# Mutating a minibinder against a MarR family regulator

The target is a bacterial MarR family EPS-associated transcriptional regulator.

Target sequence: MIEYKIIKEIERNGAHTQRSLAETLNVSLGRINYIMAGFIKIGAIQAKKVRDHHDKIRWRYYLTTKGIAEKMRLAQEYFALLSSEYDEVKRDLQVLENLNK

Starting binder: STEDDLALAAANFYALLDYDEEDEEEGKEERAELIEKIKSIISEYAEEIAENELLNEAFSLASEYLEENEDSPENGPEAEEAADKFQAYFSSQ

The two are predicted to dock like this:
Amino acid sequence: MIEYKIIKEIERNGAHTQRSLAETLNVSLGRINYIMAGFIKIGAIQAKKVRDHHDKIRWRYYLTTKGIAEKMRLAQEYFALLSSEYDEVKRDLQVLENLNK
Amino acid sequence: STEDDLALAAANFYALLDYDEEDEEEGKEERAELIEKIKSIISEYAEEIAENELLNEAFSLASEYLEENEDSPENGPEAEEAADKFQAYFSSQ
């Protein structure tokens, strides 16, 4: 679930740009941009100016309190998806096991 | 919705700030697309923007940045303040 992966990556590495998120997650910049807009709309992220070690100005994305809550909501949604997929595979393996009996 | 498109303009503005002078030639087409999207949203939602003090200030500063940095990215005081105002607006929603 790409929304969870994006918010998780922002939490892990505050030095991301939208371009680097797109590259890291292998999705289009447009898709990152659209999902980031959703996070901005609900106040889940903020962008702050920082100076890097080369005295260049960089923008870092940080999760707000609402952003941590949104991450948890997305984690629950993604866990439900993964659990459903796990159950499907488990059922397929049970069918295969019964055929070998 | 209006809020979805205003947030999209803010997201485009933040993405635009990811470019610097090292990206000037390689990122030129991408920057132009981001700029045109922001301008399109400003044009479409001019009335809604004018009715909210934070939005009006954010987009006014963003427009100033776009005008000065269309060909050569440099993040200065206007960009910093616009980003802060976008953050304040969406935090209050």

All structures and binding outcomes here are computational estimates, and none has been measured.

## Design 1: Asp4→Ala, Asn75→Asp, Phe90→Asn

In the starting binder, our first parent, Asp4 on helix 1 forms a salt bridge with target Lys41. Loop residue Asn75 grazes target Ile57, and Phe90 on helix 4 rests against target Ile40 and Lys41.

This variant may well bind far less tightly than the parent, by prediction, and is dropped. Ala4 keeps contact but loses the salt bridge, and Asn90 reaches only target Ile40. Losing either the charge or the aromatic surface could be responsible.

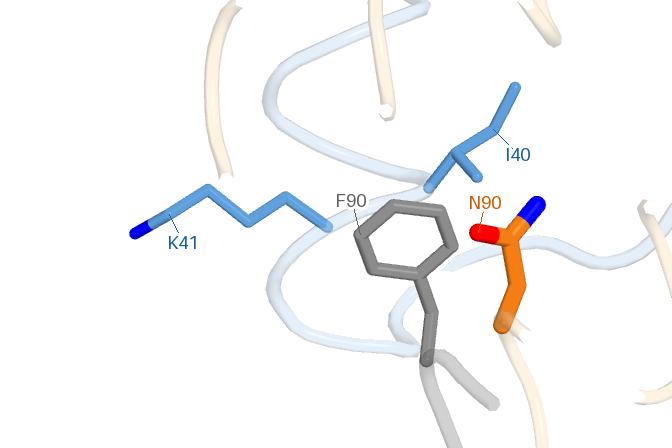
Phe90→Asn beside target Ile40 and Lys41, with the old side chain gray, the new one orange and target residues blue. Here and below, any dashes link polar atoms that lie close in one sampled model; the text counts only contacts that most of the models share.

## Design 2: Asp84→Glu

Asp84, on binder helix 4, has no steady contact with the target.

Compared with the parent, the mutation produces about equivalent predicted binding and is not kept. The longer glutamate forms a salt bridge with target Lys49, which may add little because binder Glu80 already pairs with that lysine.

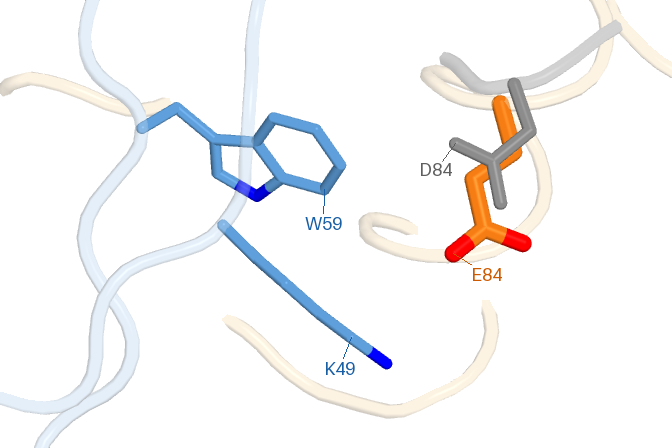
Asp84→Glu with target Lys49 and Trp59.

## Design 3: Ala7→Arg, Glu80→Lys, Phe90→Leu

Ala7 on helix 1 sits against target Ala37 and Lys41. Glu80 on helix 4 pairs with target Lys49 and touches Trp59, while binder Phe90 covers target Ile40 and Lys41.

Together the mutations greatly hurt predicted binding, so the parent stays. No reliable bound arrangement emerges, leaving no contacts to inspect. Positive charges placed beside target lysines are a plausible cause.

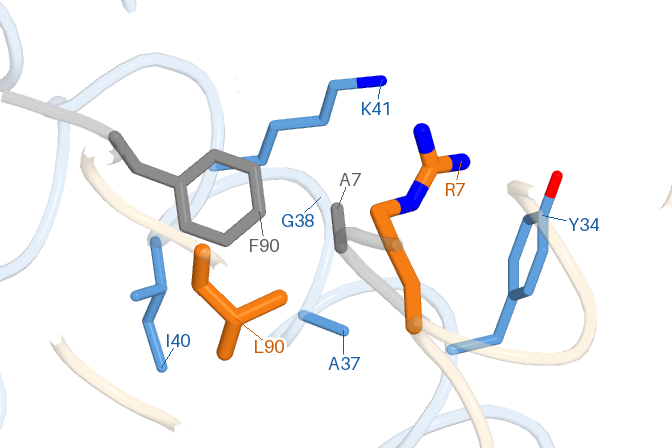
Ala7→Arg and Phe90→Leu with target Tyr34, Ala37, Gly38, Ile40 and Lys41.

## Design 4: Ala15→Ser

Ala15, on binder helix 1, lies against target Gln18.

With serine here, the modelled complex appears more stable, and this design becomes the parent. Ser15 keeps the same contact, and binder Asp20 gains a salt bridge to target Lys56. A small hydroxyl may suit these polar surroundings, though the local contacts do not explain the gain.

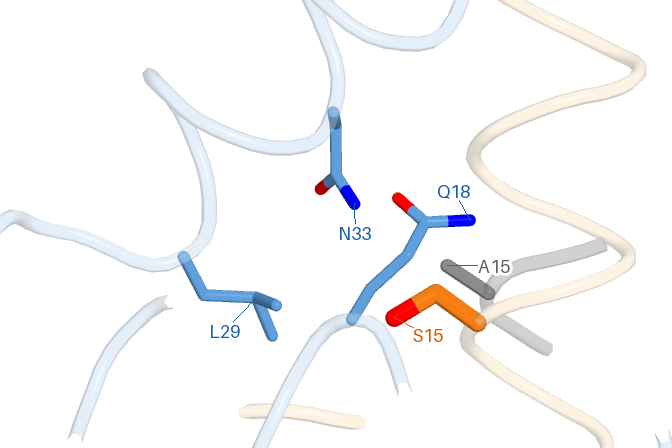
Ala15→Ser with target Gln18, Leu29 and Asn33.

## Design 5: Ala7→Glu, Asn75→Trp, Asp84→Trp

Ala7 nestles against target Ala37 and Lys41. Binder Asn75 and Asp84 only brush target Ile57 and Trp59, respectively.

Predicted affinity falls sharply, and the design is discarded. The binder cannot be placed with confidence. Large residues of either charge at position 7 have now accompanied this result, which suggests crowding, although the tryptophans could also be responsible.

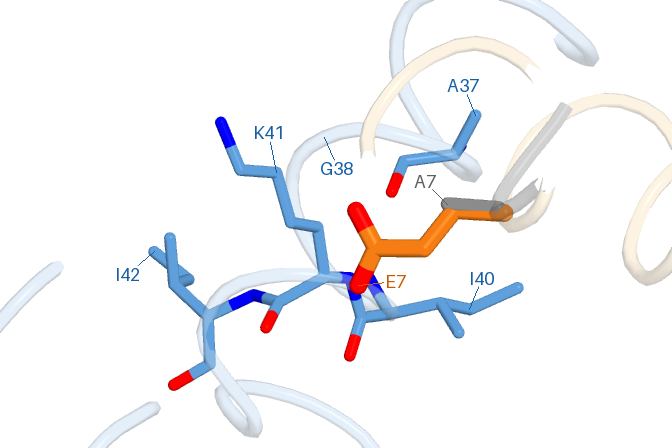
Ala7→Glu, laid onto the earlier design's pose, with target Ala37, Gly38, Ile40, Lys41 and Ile42.

## Design 6: Tyr14→Leu, Gly27→Glu, Ser91→Ala

Tyr14 on helix 1 contacts target Ile40, Ala47 and Tyr61. Binder Gly27 on helix 2 and Ser91 on helix 4 have no steady partners.

The variant is expected to bind about as tightly as the parent, which stays. Leu14 meets target Ala47 and Trp59, Glu27 grazes target Arg19, and Ala91 makes no lasting contact. Leucine seems an adequate hydrophobic substitute for the ring.

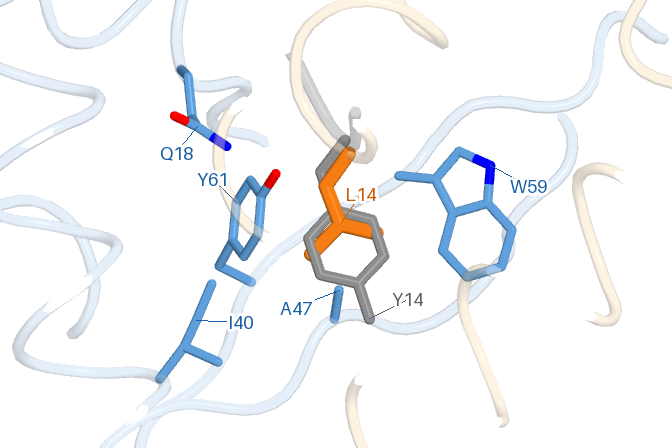
Tyr14→Leu with target Gln18, Ile40, Ala47, Trp59 and Tyr61.

## Design 7: Ser15→Asn

The parent's Ser15 rests on target Gln18.

Asparagine produces looser predicted binding, so serine stays. Asn15 keeps that contact, and binder Asn12 gains a hydrogen bond to target Asn33. However, binder Leu8 and Ala11 lose their packing against that residue, and binder Glu3 leaves target Lys41. The larger side chain may nudge helix 1 out of place.

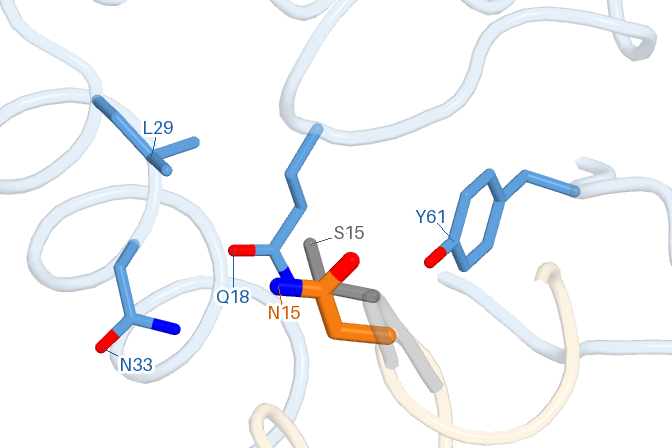
Ser15→Asn with target Gln18, Leu29, Asn33 and Tyr61.

## Design 8: Ala11→Thr, Ser15→Ala, Phe90→Met

Ala11 on helix 1 makes a backbone hydrogen bond to target Gln18 and fits against target Asn33, Met36 and Ala37. Ser15 touches target Gln18, and Phe90 touches target Ile40.

The combination hurts computed binding and is set aside. Thr11 now reaches target Ile40, Ala15 keeps its contact, and Met90 adds target Lys41, but binder Ala7 loses target Ala37. Branched threonine might lift the helix, though its effect is not isolated.

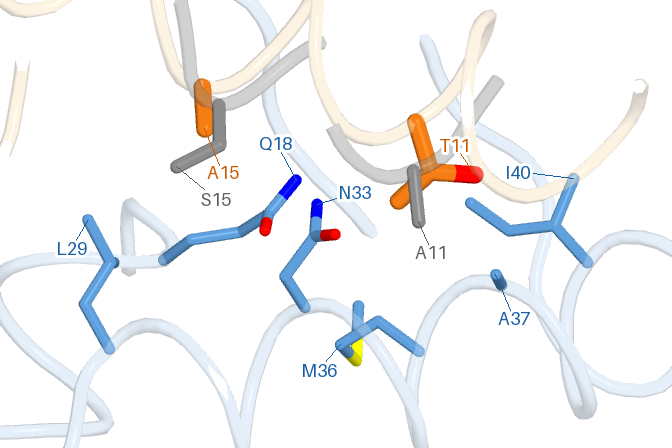
Ala11→Thr and Ser15→Ala with target Gln18, Leu29, Asn33, Met36, Ala37 and Ile40.

## Design 9: Glu3→Gln, Asn12→Gln, Tyr14→Leu

All three sit on binder helix 1. Glu3 leans on target Lys41, Asn12 just reaches target Asn33, and Tyr14 contacts target Ile40, Ala47 and Tyr61.

Carrying these mutations, the modelled complex appears more stable, and the design becomes the parent. Gln3 eases away from target Lys41, Gln12 settles against target Asn33, and Leu14 retains only target Ala47. Leu14 brought no evident gain in design 6, so glutamine's longer reach at position 12 is a tempting explanation, but no mutation can be credited alone.

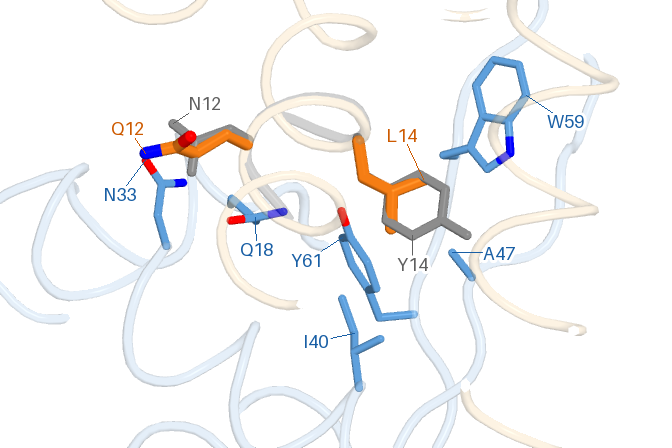
Tyr14→Leu and Asn12→Gln with target Gln18, Asn33, Ile40, Ala47, Trp59 and Tyr61.

## Design 10: Gly27→Val, Glu70→Pro, Gln87→Phe

Gly27 skims target Arg19, and binder loop residue Glu70 has no steady partner. Gln87 on helix 4 touches target Ala47 and hydrogen bonds to its backbone.

Predicted affinity is essentially flat, and the parent stays. Val27 and Pro70 remain peripheral. Phe87 lies against target Gln46 and Ala47, perhaps making up in packing for the lost hydrogen bond.

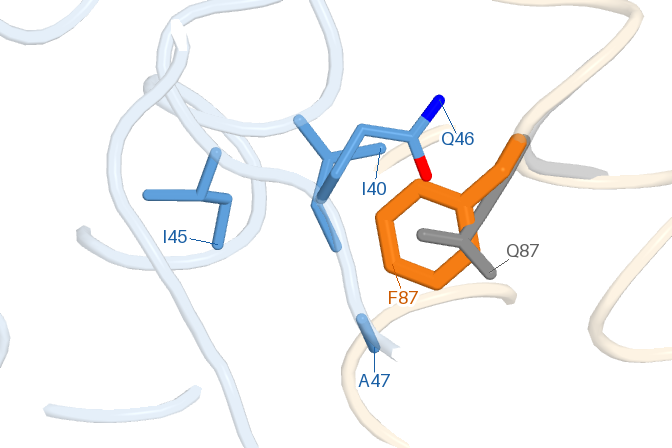
Gln87→Phe with target Ile40, Ile45, Gln46 and Ala47.

## Design 11: Asp4→Ser, Leu14→Met, Asp18→Ile

Asp4 pairs with target Lys41, and Leu14 touches target Ala47. Asp18, on helix 1, contacts target Thr17 and Arg19 and hydrogen bonds to the backbone of target Gln18.

This variant is predicted to bind far less tightly and is dropped. Ser4 replaces the salt bridge with a hydrogen bond, and Met14 adds target Ile40. Ile18 finds new packing but loses aspartate's hydrogen bonds, and binder Ala11 loses its bond to target Gln18. The added nonpolar contact probably cannot repay these polar losses.

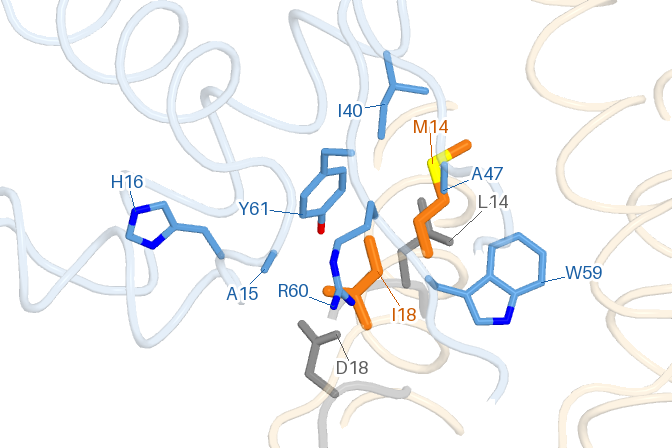
Asp18→Ile and Leu14→Met with target Ala15, His16, Ile40, Ala47, Trp59, Arg60 and Tyr61.

## Design 12: Asp4→Glu, Ser15→Ala, Asn75→Pro

Asp4 pairs with target Lys41. In this parent, Ser15 touches target Gln18 and also hydrogen bonds to target Asn33, while Asn75 grazes target Ile57 and Trp59.

The mutations produce roughly equivalent computed binding and are not kept. Ala15 loses the hydrogen bond, and Pro75 rests on target Trp59. Glu4 preserves the salt bridge, suggesting that charge matters more than length there.

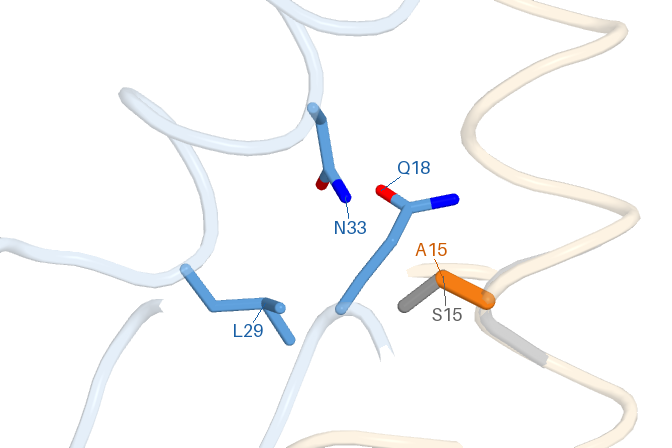
Ser15→Ala with target Gln18, Leu29 and Asn33.

## Design 13: Asp18→Glu, Glu22→Asn, Gln87→Phe

Binder Asp18 and Gln87 hydrogen bond to the backbones of target Gln18 and Ala47, respectively. Loop residue Glu22 brushes target Lys56.

The set neither helps nor hurts predicted binding appreciably, so the parent stays. Glu18 bonds to the backbones of both target Gln18 and Arg19, Asn22 has no steady partner, and Phe87 again covers target Gln46 and Ala47. Either carboxylate seems to serve at position 18, likely by accepting bonds from backbone NH groups.

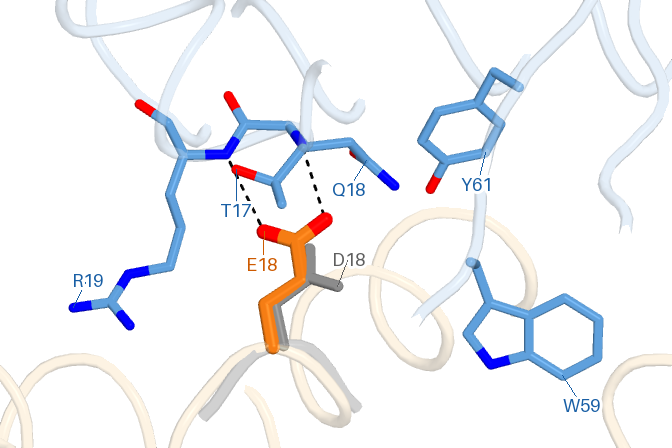
Asp18→Glu with target Thr17, Gln18, Arg19, Trp59 and Tyr61.

## Design 14: Tyr19→Phe

Binder Tyr19, in the loop after helix 1, lies against target Arg19.

With phenylalanine, the modelled complex appears about as stable as the parent's, and the mutation is not kept. The ring holds its contact and adds target Leu29, so the hydroxyl looks dispensable.

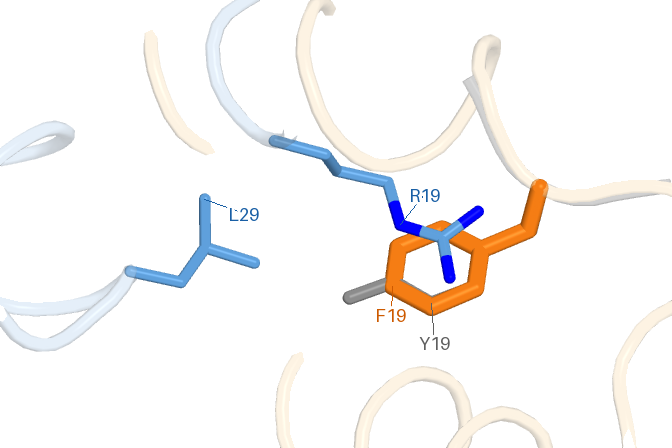
Tyr19→Phe with target Arg19 and Leu29.

## Design 15: Glu22→Lys

Binder Glu22 makes only glancing contact with target Lys56.

Predicted affinity holds about level, and the parent stays. Lys22 has no steady partner. Even a charge reversal is tolerated, presumably because this position lies at the edge of the interface.

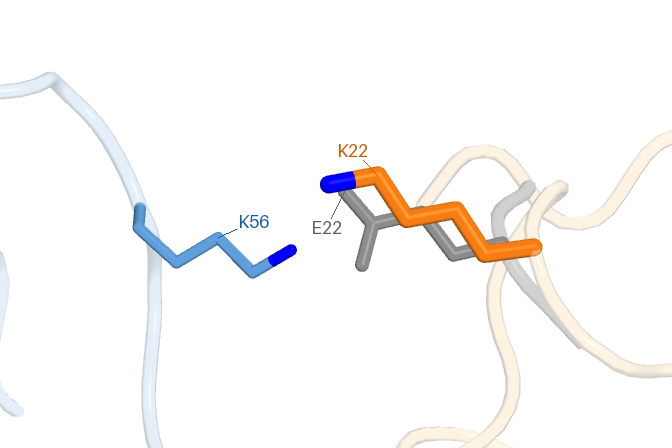
Glu22→Lys with target Lys56.

## Design 16: Ser15→Ala

Binder Ser15 touches target Gln18 and hydrogen bonds to target Asn33.

Taken alone, the return to alanine is expected to leave binding about as tight, and the parent keeps serine. Ala15 retains the packing without the hydrogen bond. Serine's advantage in design 4 may therefore depend on the surrounding sequence, which has since changed at positions 3, 12 and 14.

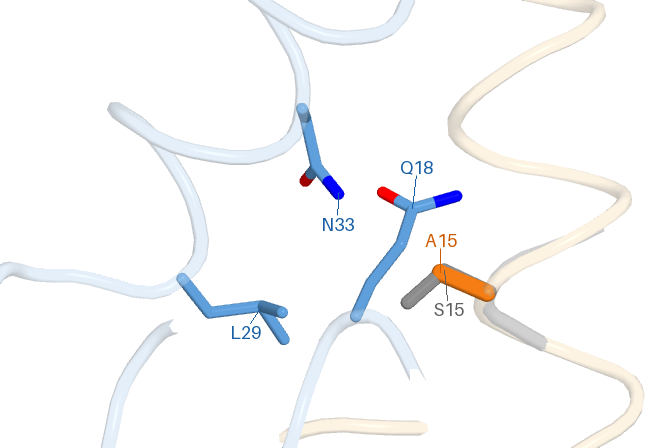
Ser15→Ala with target Gln18, Leu29 and Asn33.

## Design 17: Asp4→Asn, Ala7→Gly, Ala83→Phe

Asp4 pairs with target Lys41, Ala7 fits against target Ala37 and Lys41, and Ala83 on helix 4 touches target Trp59.

These mutations produce much looser predicted binding and are discarded. Asn4 offers only a hydrogen bond, and Gly7 scarcely reaches target Ala37. Phe83 gains target Ala47 while binder Leu14 loses it. Lost charge, a more flexible helix and crowding by the ring could each contribute.

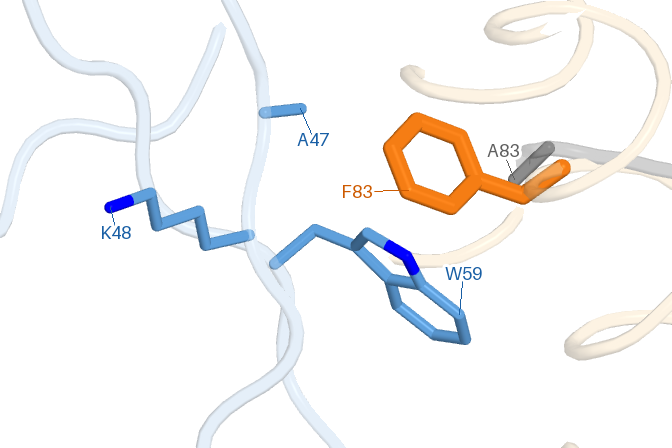
Ala83→Phe with target Ala47, Lys48 and Trp59.

## Design 18: Leu17→Gln, Glu22→His, Gln87→Arg

Leu17 on helix 1 rests on target Trp59, Glu22 grazes target Lys56, and Gln87 both touches and hydrogen bonds to target Ala47.

The combination hurts computed binding, so the parent stays. Gln17 still meets the tryptophan, His22 has no steady partner, and Arg87 keeps only the hydrogen bond. A polar amide may cover the indole ring less well than leucine, or arginine may be unwelcome on this basic surface.

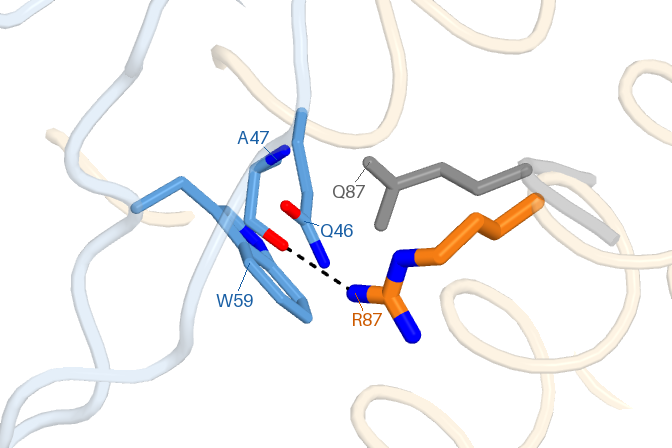
Gln87→Arg with target Gln46, Ala47 and Trp59.

## What this target wants from a binder

The best design overall is design 9, carrying Glu3→Gln, Asn12→Gln, Tyr14→Leu and Ala15→Ser. Its predicted binding is far better than the starting binder's, and its interface is modelled with confidence.

Final binder: STQDDLALAAAQFLSLLDYDEEDEEEGKEERAELIEKIKSIISEYAEEIAENELLNEAFSLASEYLEENEDSPENGPEAEEAADKFQAYFSSQ

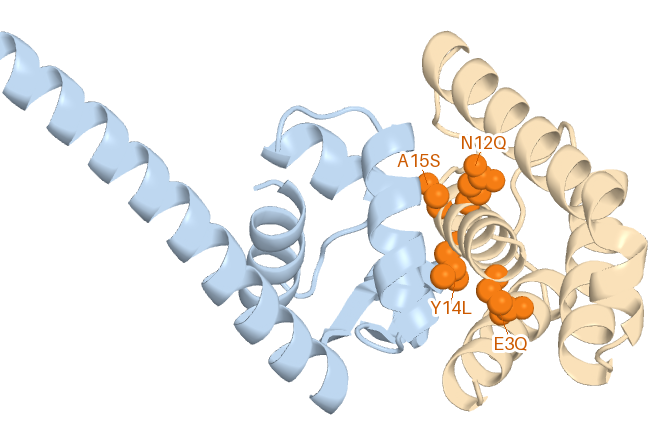
The final complex, with the target pale blue, the binder pale orange and side chains that differ from the start as orange spheres.

Binder helix 1 carries much of the interface. The predictions favor alanine at positions 7 and 11, close against the target helix around Ala37, and serine or alanine over asparagine at 15. They favor an acid at position 4 for target Lys41 and another at 18 for the backbone of target Gln18. Glutamines at 3 and 12 with leucine at 14 are favored as a group.

In the following loop, either tyrosine or phenylalanine serves at 19. Binder Asp20, Glu21 and Asp23, never mutated here, complement the target's Arg19, Lys56 and Arg58. The favored designs also keep binder Leu17 and Ala83 against target Trp59, Glu80 beside target Lys49, and Phe90 over target Ile40 and Lys41, while position 87 accepts glutamine or phenylalanine.

The predictions disfavor removing the acids at 4 and 18, replacing the close-fitting alanines, making the hydrophobic contacts polar, and adding positive charge at 7, 80 or 87. Most of these lessons come from combined mutations, so each remains an inference about its position.